Mutating a minibinder against C-factor

The target is C-factor from leotiomyceta, possibly a single domain of it: MRMALTVPGVLHTEKSPSQIDAEKALHSFRVNTLGPLLLLKHLAPFLPTRSSGPASHVSSSSDGCLPPHAVYAMMAARVGSISDNRLGGWYSYRASKAGVFQLAKTLDAYLQASSGERAMAVALHPGTVRTDFTRAFWDGGRREMLEPDDAAAKLLKVLCDLDVAEGRGRCWDWRGEEVVP

The starting binder has the sequence: MTDKEALEVLKELFARAIENPDKPSVVILDPDDDDIDFLYLQLSSEDGVIEGTVYEVDDDPKNLKEIAKIRLN

This is the structural model for those sequences.
């Protein structure tokens, strides 16, 4: 396996603690955190290890080449960053996406031992993407609204451009900038 | 298939997954399987069961063929 891209992301909004609903919160954690956790349980064994055969691919010195190492990428969100949290709200969504930062870091700690430079785990932040999921925000005139095709292209370019030593275990946005945990 | 062609297929599958985040999806490139270059997994959750529907994808990302259903939990 050379690349896995996991993309779960449901949002149930909560503007105050009184709006927290247990079933909606459980749904958020099940989809956004438990899903990715169970996926990495089943998929991590397919990542190359130090004892795997040679990394046979040509070095990706040009744009649009696949990296020579495997990448396990999990979709987080900026709102899952504790250090970036100034606005509050969205209690279950923020907590569920903060879990993805930990999944990426924890899987990568395992891959540092088992895979070395052959594989890395990362988290991603796609920006605000124009989907039915974000429909409530379409009229806000936000400058960071992306089409799904554009977000996909930009995130793939980030993954292809990352080196293992700098890139691993961190969250990266569509611009190639780190989202600090 | 070339790296450039593989990236175009990945881009379309990834865009589809990003567009539909309420139906969680996983896009996999597996070059170690000559019969399967890409897998597309769609997750569902019902009654505490998390199931993955696995699709095989060839060089045409519109051509999804269901090949398995797996229980994840």
């Amino acid at each position: 396996m050379r690349m896995a891209l996991t993309v779960p992301g449901v949002l149930h909004t909560e503007k105050s603690p009184s709006q927290i609903d247990a079933e909606k919160a459980l749904h958020s954690f099940r989809v956004n955190t438990l899903g990715p956790l169970l996926l990495l349980k089943h998929l991590a064994p397919f990542l190359p290890t130090r004892s795997s055969g040679p990394a046979s691919h040509v070095s990706s010195s040009s744009d649009g080449c696949l990296p020579p190492h495997a990448v396990y990428a999990m979709m987080a969100a900026r709102v899952g960053s504790i250090s970036d949290n100034r606005l509050g709200g969205w209690y279950s969504y923020r907590a569920s996406k903060a879990g993805v930062f930990q999944l990426a870091k924890t899987l990568d700690a395992y891959l540092q031992a088992s895979s070395g430079e052959r594989a890395m785990a990362v988290a991603l932040h796609p920006g605000t993407v124009r989907t039915d999921f974000t429909r409530a925000f379409w009229d806000g005139g936000r400058r960071e609204m992306l089409e799904p095709d554009d977000a996909a292209a930009k995130l793939l370019k980030v993954l292809c451009d990352l080196d293992v030593a700098e890139g691993r275990g961190r969250c990266w946005d569509w611009r190639g900038e780190e989202v600090v945990p | 298939m070339t790296d450039k062609e593989a990236l175009e297929v990945l881009k379309e599958l990834f865009a589809r997954a990003i567009e539909n985040p309420d139906k969680p999806s996983v896009v996999i490139l597996d070059p170690d399987d000559d019969d399967i270059d890409f897998l597309y997994l769609q997750l569902s959750s019902e009654d505490g069961v998390i199931e993955g529907t696995v699709y095989e994808v060839d060089d045409d990302p519109k051509n999804l063929k269901e090949i398995a259903k797996i229980r994840l939990n």

All structures and effects described here are a structural model's predictions, plausible but never measured.

The first variant combines K11R, P21A and P24A, and it outperforms the starting design in silico. In the binder's helix, R11 lies against target A152, A153 and L156, as the lysine did. The two loop alanines give up contacts with target F133 and V31, although A21 keeps its backbone hydrogen bond to target G9. These contacts offer no clear reason for the improvement. All three mutations are carried forward.

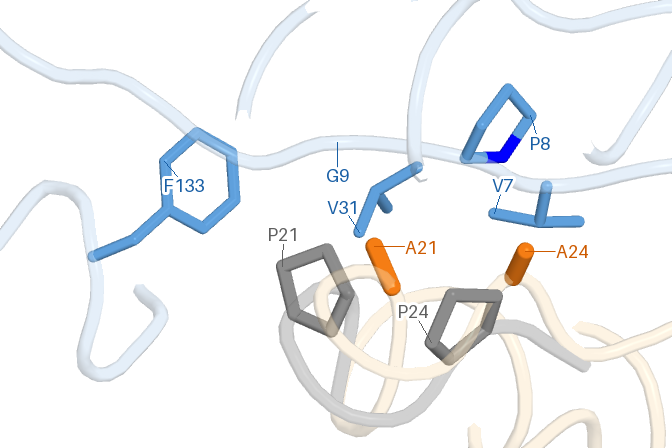
P21A and P24A near target V7, P8, G9, V31 and F133, with old side chains in gray, new ones in orange and target residues in blue. Only one of the repeated predictions is pictured each time, with dashes for its possible hydrogen bonds; the description keeps to bonds found in a majority of the models.

Adding A6K brings a predicted gain. The helical alanine only grazed target L66, and the lysine puts a positive charge near target R2. Like charges repel, so the contacts do not explain this result. K6 joins the best design so far.

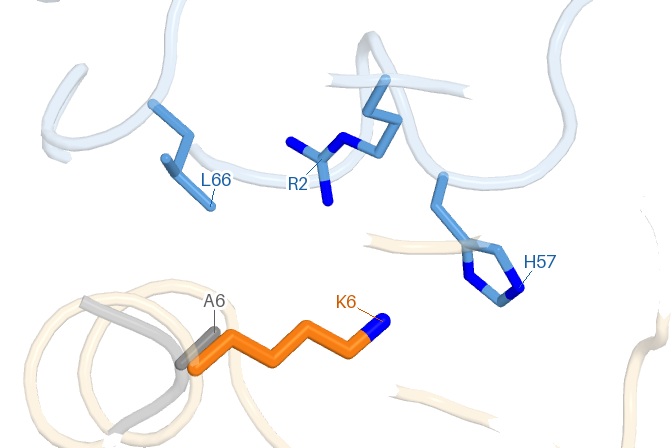
A6K beside target R2, H57 and L66.

With K4R, R11V, A15P and I18H, all in the helix, the score is essentially unchanged. V11 loses arginine's salt bridge to target D149, while P15 adds contact with target A152. H18 leaves target M75 and A152 for V7, P126 and T131, staying against V129. Losses and gains may cancel, and none of these mutations is kept.

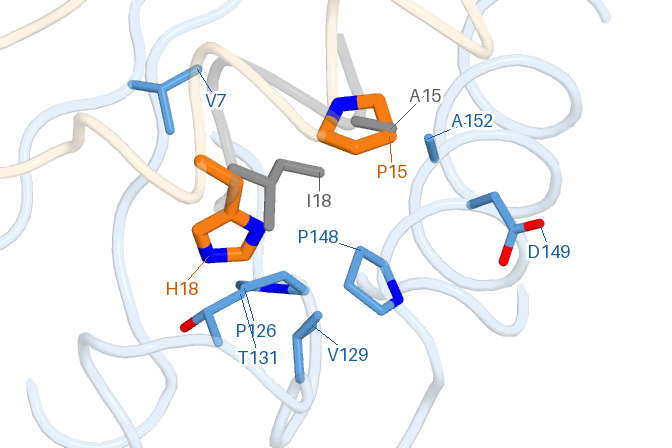
I18H and A15P with target V7, P126, V129, T131, P148, D149 and A152.

The variant carrying A15F, A21L, S25M and V27L is expected to be a weaker binder than the best design so far. F15, M25 and L27 reach the same target residues as their smaller predecessors, and L21 trades packing on target G9 for V7. Meanwhile, binder I18 loses target M75. The added bulk may disturb the helix without making useful new contacts, and the variant is dropped.

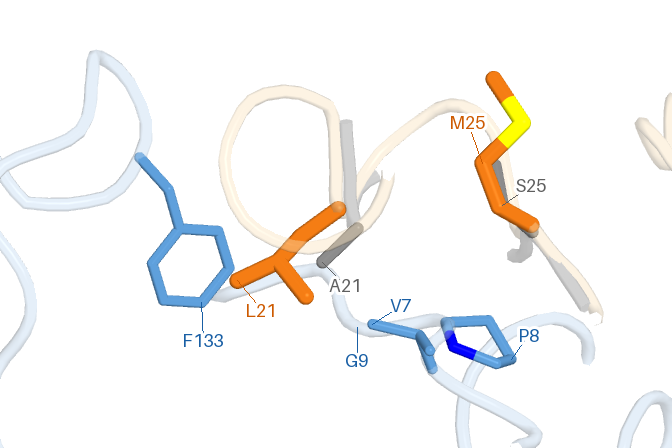
A21L and S25M alongside target V7, P8, G9 and F133.

Together, A21V, L29I and L43Q underperform in silico. V21 reaches target F133. In the binder's first strand, I29 preserves the backbone bonds to target R2 and M3 but stops packing against R2. In the second, Q43 bonds to the backbone of target G35 while still touching L39. The cost of placing a polar amide beside that leucine may contribute, but no single cause is isolated. The set is discarded.

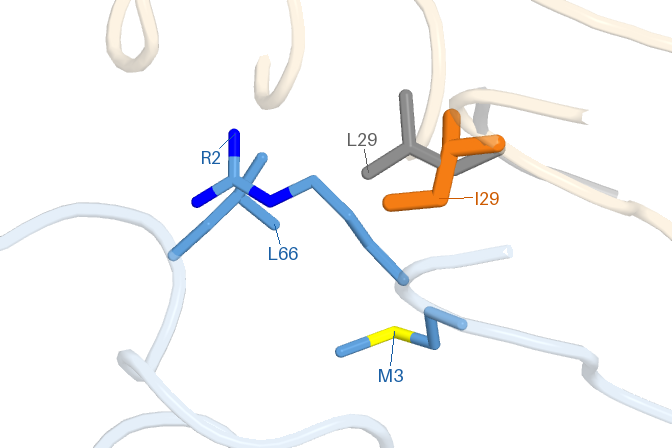
L29I next to target R2, M3 and L66.

The combination S25L, L43H, S45V and G52A is superior by the score. L25 retains serine's backbone bond to target V7 and adds nonpolar contacts with P8 and L39. H43 shifts from target L39 to V31, V45 rests on target R30, which serine hardly reached, and A52 has no lasting target contact. Fuller packing by the binder's strands is a plausible cause. All four mutations enter the best design so far.

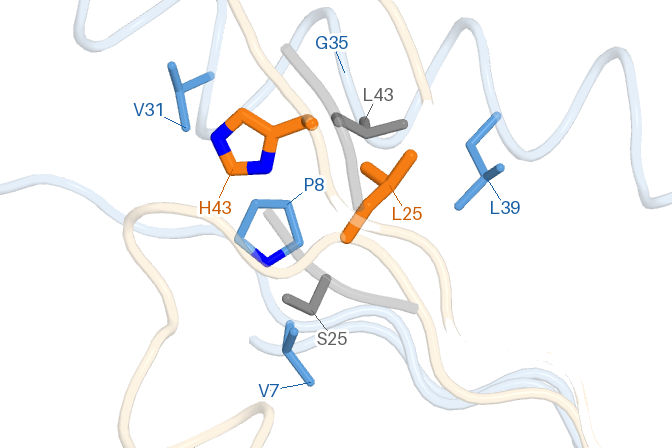
S25L and L43H among target V7, P8, V31, G35 and L39.

A predicted loss follows from E12K, V27I, P31D and D33E. Neither K12 nor E33 holds a steady target contact, and I27 keeps the backbone bond to target L5. In the loop, D31 forms a salt bridge with target R2, but binder D30 loses its backbone bond and packing with that arginine. The new charge pair may come at its neighbor's expense, and the variant is set aside.

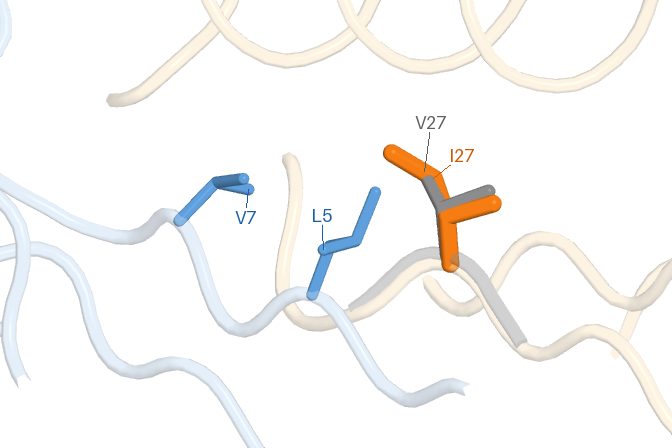
V27I with target L5 and V7.

The variant with A17E, V27W and L72T is expected to be a much weaker binder. E17 places a charge against nonpolar target V7, and T72 exchanges target L38 for H42. W27 touches target L5 but loses valine's backbone bond to it, and binder L25 loses its bond to target V7. The bulky indole may pry apart the paired binder and target strands. Nothing is retained.

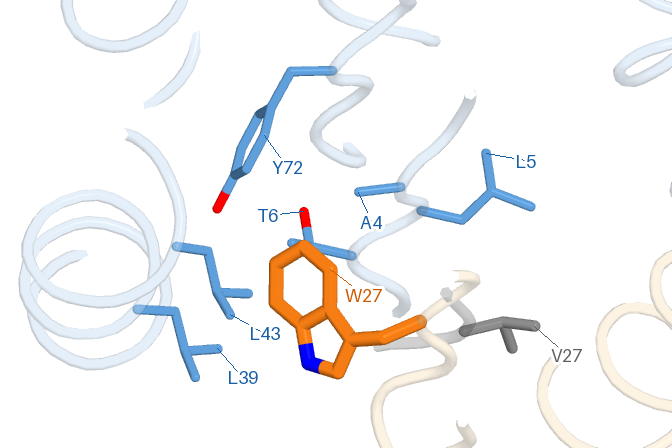
V27W amid target A4, L5, T6, L39, L43 and Y72.

On its own, F14D produces a large predicted loss. From the helix, phenylalanine fills a hydrophobic pocket formed by target L5, V7, M75, A152, L155 and L156. Aspartate reaches only L5 and A152, probably leaving a cavity and burying a charge without a partner. F14 stays.

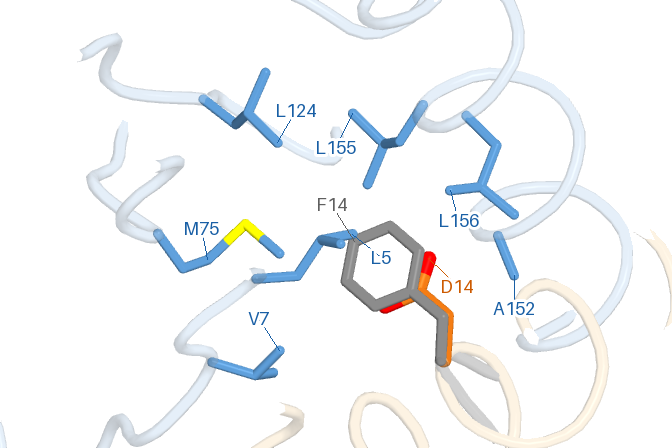
F14D among target L5, V7, M75, L124, A152, L155 and L156.

Combining K4R, V27K and L29Y gives a variant far inferior by the score. R4 loses lysine's contact with target D63. K27 and Y29 lose the backbone bonds to target L5, M3 and R2, and binder L25 parts from target V7. The strand pairing comes undone, perhaps because these larger, more polar side chains fit its nonpolar surroundings poorly. The variant is rejected.

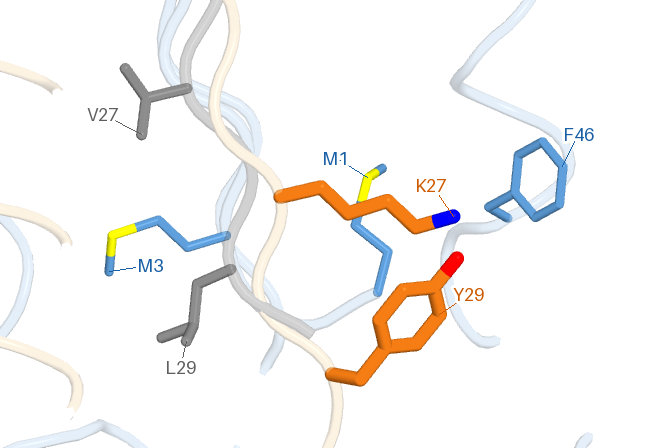
L29Y and V27K near target M1, M3 and F46, with the old binder overlaid on the new pose.

The single mutation D22F underperforms badly in silico. The loop aspartate merely brushed target G9 and V10, whereas phenylalanine lies against P8, G9 and F133. Elsewhere, binder D30 loses its backbone bond to target R2, and binder H43 leaves target V31. The ring may shift the binder or disrupt a turn that favors aspartate. D22 is kept.

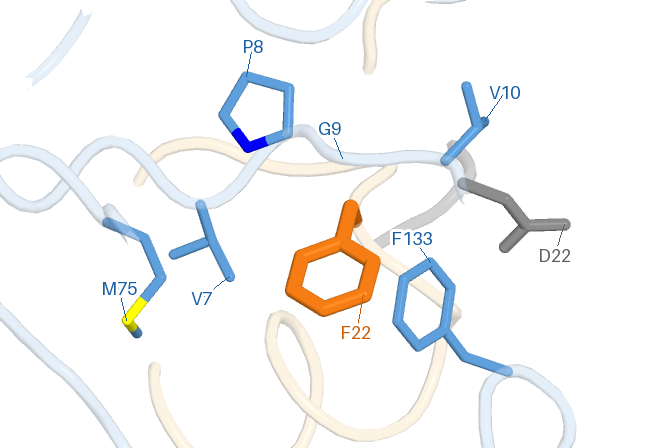
D22F beside target V7, P8, G9, V10, M75 and F133.

For F14I, I18Q, P31R and N73H together, the predicted loss is large. I14 is hydrophobic but misses target V7, M75 and L155, and Q18 keeps only target V129, losing M75, A151 and A152. R31 finds no steady partner, while H73 preserves the backbone bond to target K41. An underfilled pocket is the likely problem, and these mutations are abandoned.

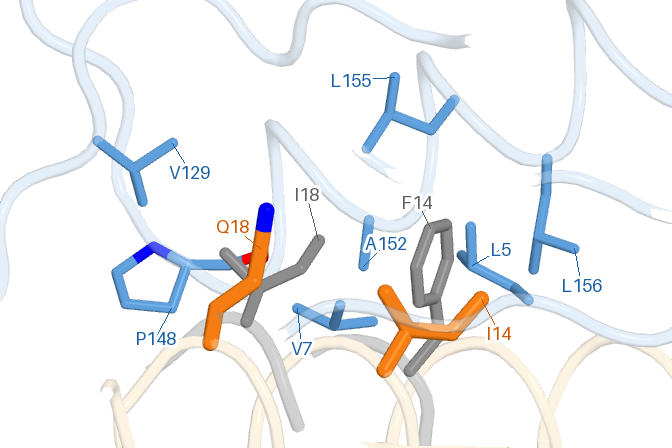
I18Q and F14I with target L5, V7, V129, P148, A152, L155 and L156.

A variant bearing F14E, E19V, L25V and P31I is expected to bind far more weakly. E14 brings charge into the pocket and misses target V7, M75 and L155. The shorter V25 loses target P8 and L39. V19 still touches target P148 and I31 gains target F46, but this apparently cannot offset the lost packing. The best design so far stands.

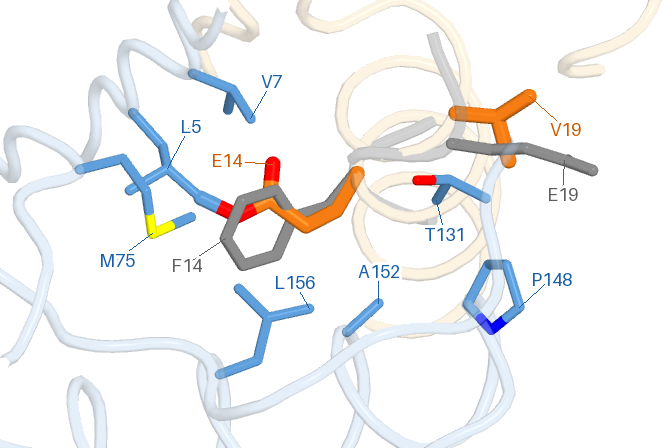
F14E and E19V near target L5, V7, M75, T131, P148, A152 and L156.

The set I18P, I28M, D30W and R71S scores far below the best design so far. P18, a poor helix former, touches only target T131. M28 loses its hold on target M1 and L43, and W30 forfeits the backbone bonds to target M1 and R2 and the salt bridge to R2. S71 only skims target H42. Both helix and strand appear to loosen, and the set is not adopted.

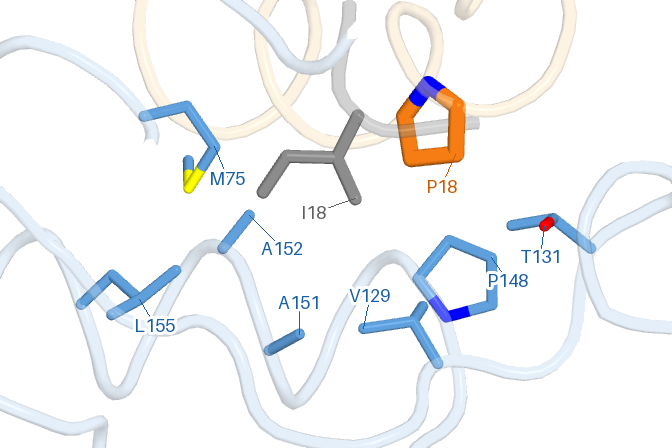
I18P by target M75, V129, T131, P148, A151, A152 and L155.

Tested alone, V26W is inferior by the score. In the first strand, valine nestles against target A4, L5, T6 and L39. Tryptophan gains P36 and L43 but gives up A4 and L5, while binder L25 and I28 also lose packing. The ring seems to crowd out its neighbors, so V26 remains.

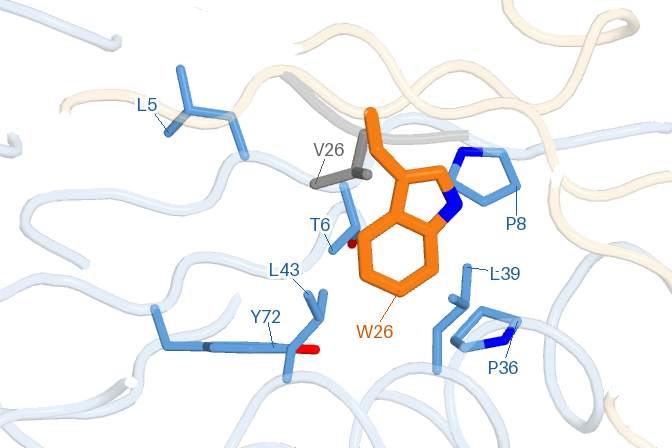
V26W among target L5, T6, P8, P36, L39, L43 and Y72.

The best design overall carries A6K, K11R, P21A, P24A, S25L, L43H, S45V and G52A, and it far outperforms the starting design in silico: MTDKEKLEVLRELFARAIENADKALVVILDPDDDDIDFLYLQHSVEDGVIEATVYEVDDDPKNLKEIAKIRLN

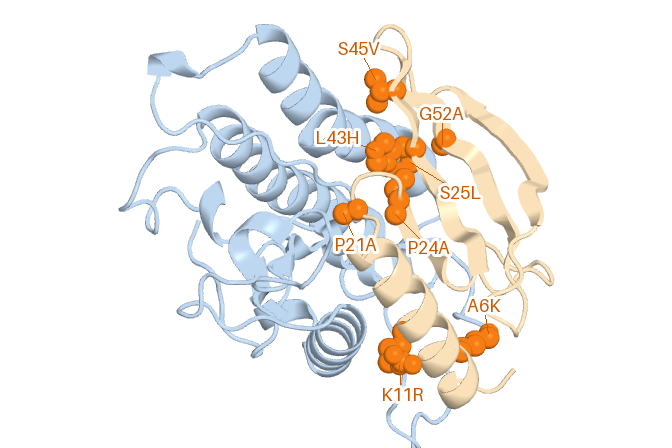
The final complex, with the target in pale blue, the binder in pale orange and side chains that differ from the start as orange spheres.

Against this target, the predictions favor a helix that fills the hydrophobic pocket around target L5, M75, A152 and L156. Binder position 14 wants a large nonpolar side chain like phenylalanine. Isoleucine suits position 18, although histidine is tolerated in one combination, and arginine at 11 can pair with target D149.

They also favor a binder strand, residues 25 to 30, hydrogen-bonded along target M1 to V7. It does best with leucine at 25, compact valines at 26 and 27, aliphatic residues at 28 and 29, and aspartate at 30 beside target R2. Binder H43 and V45 add contacts with target V31 and R30, though their separate contributions are unknown.

The changes to avoid are a charged or smaller residue at 14, proline in place of I18, aromatic bulk at 22 or 26, and any side chain that breaks the strand pairing. New contacts are not expected to help when they displace this core.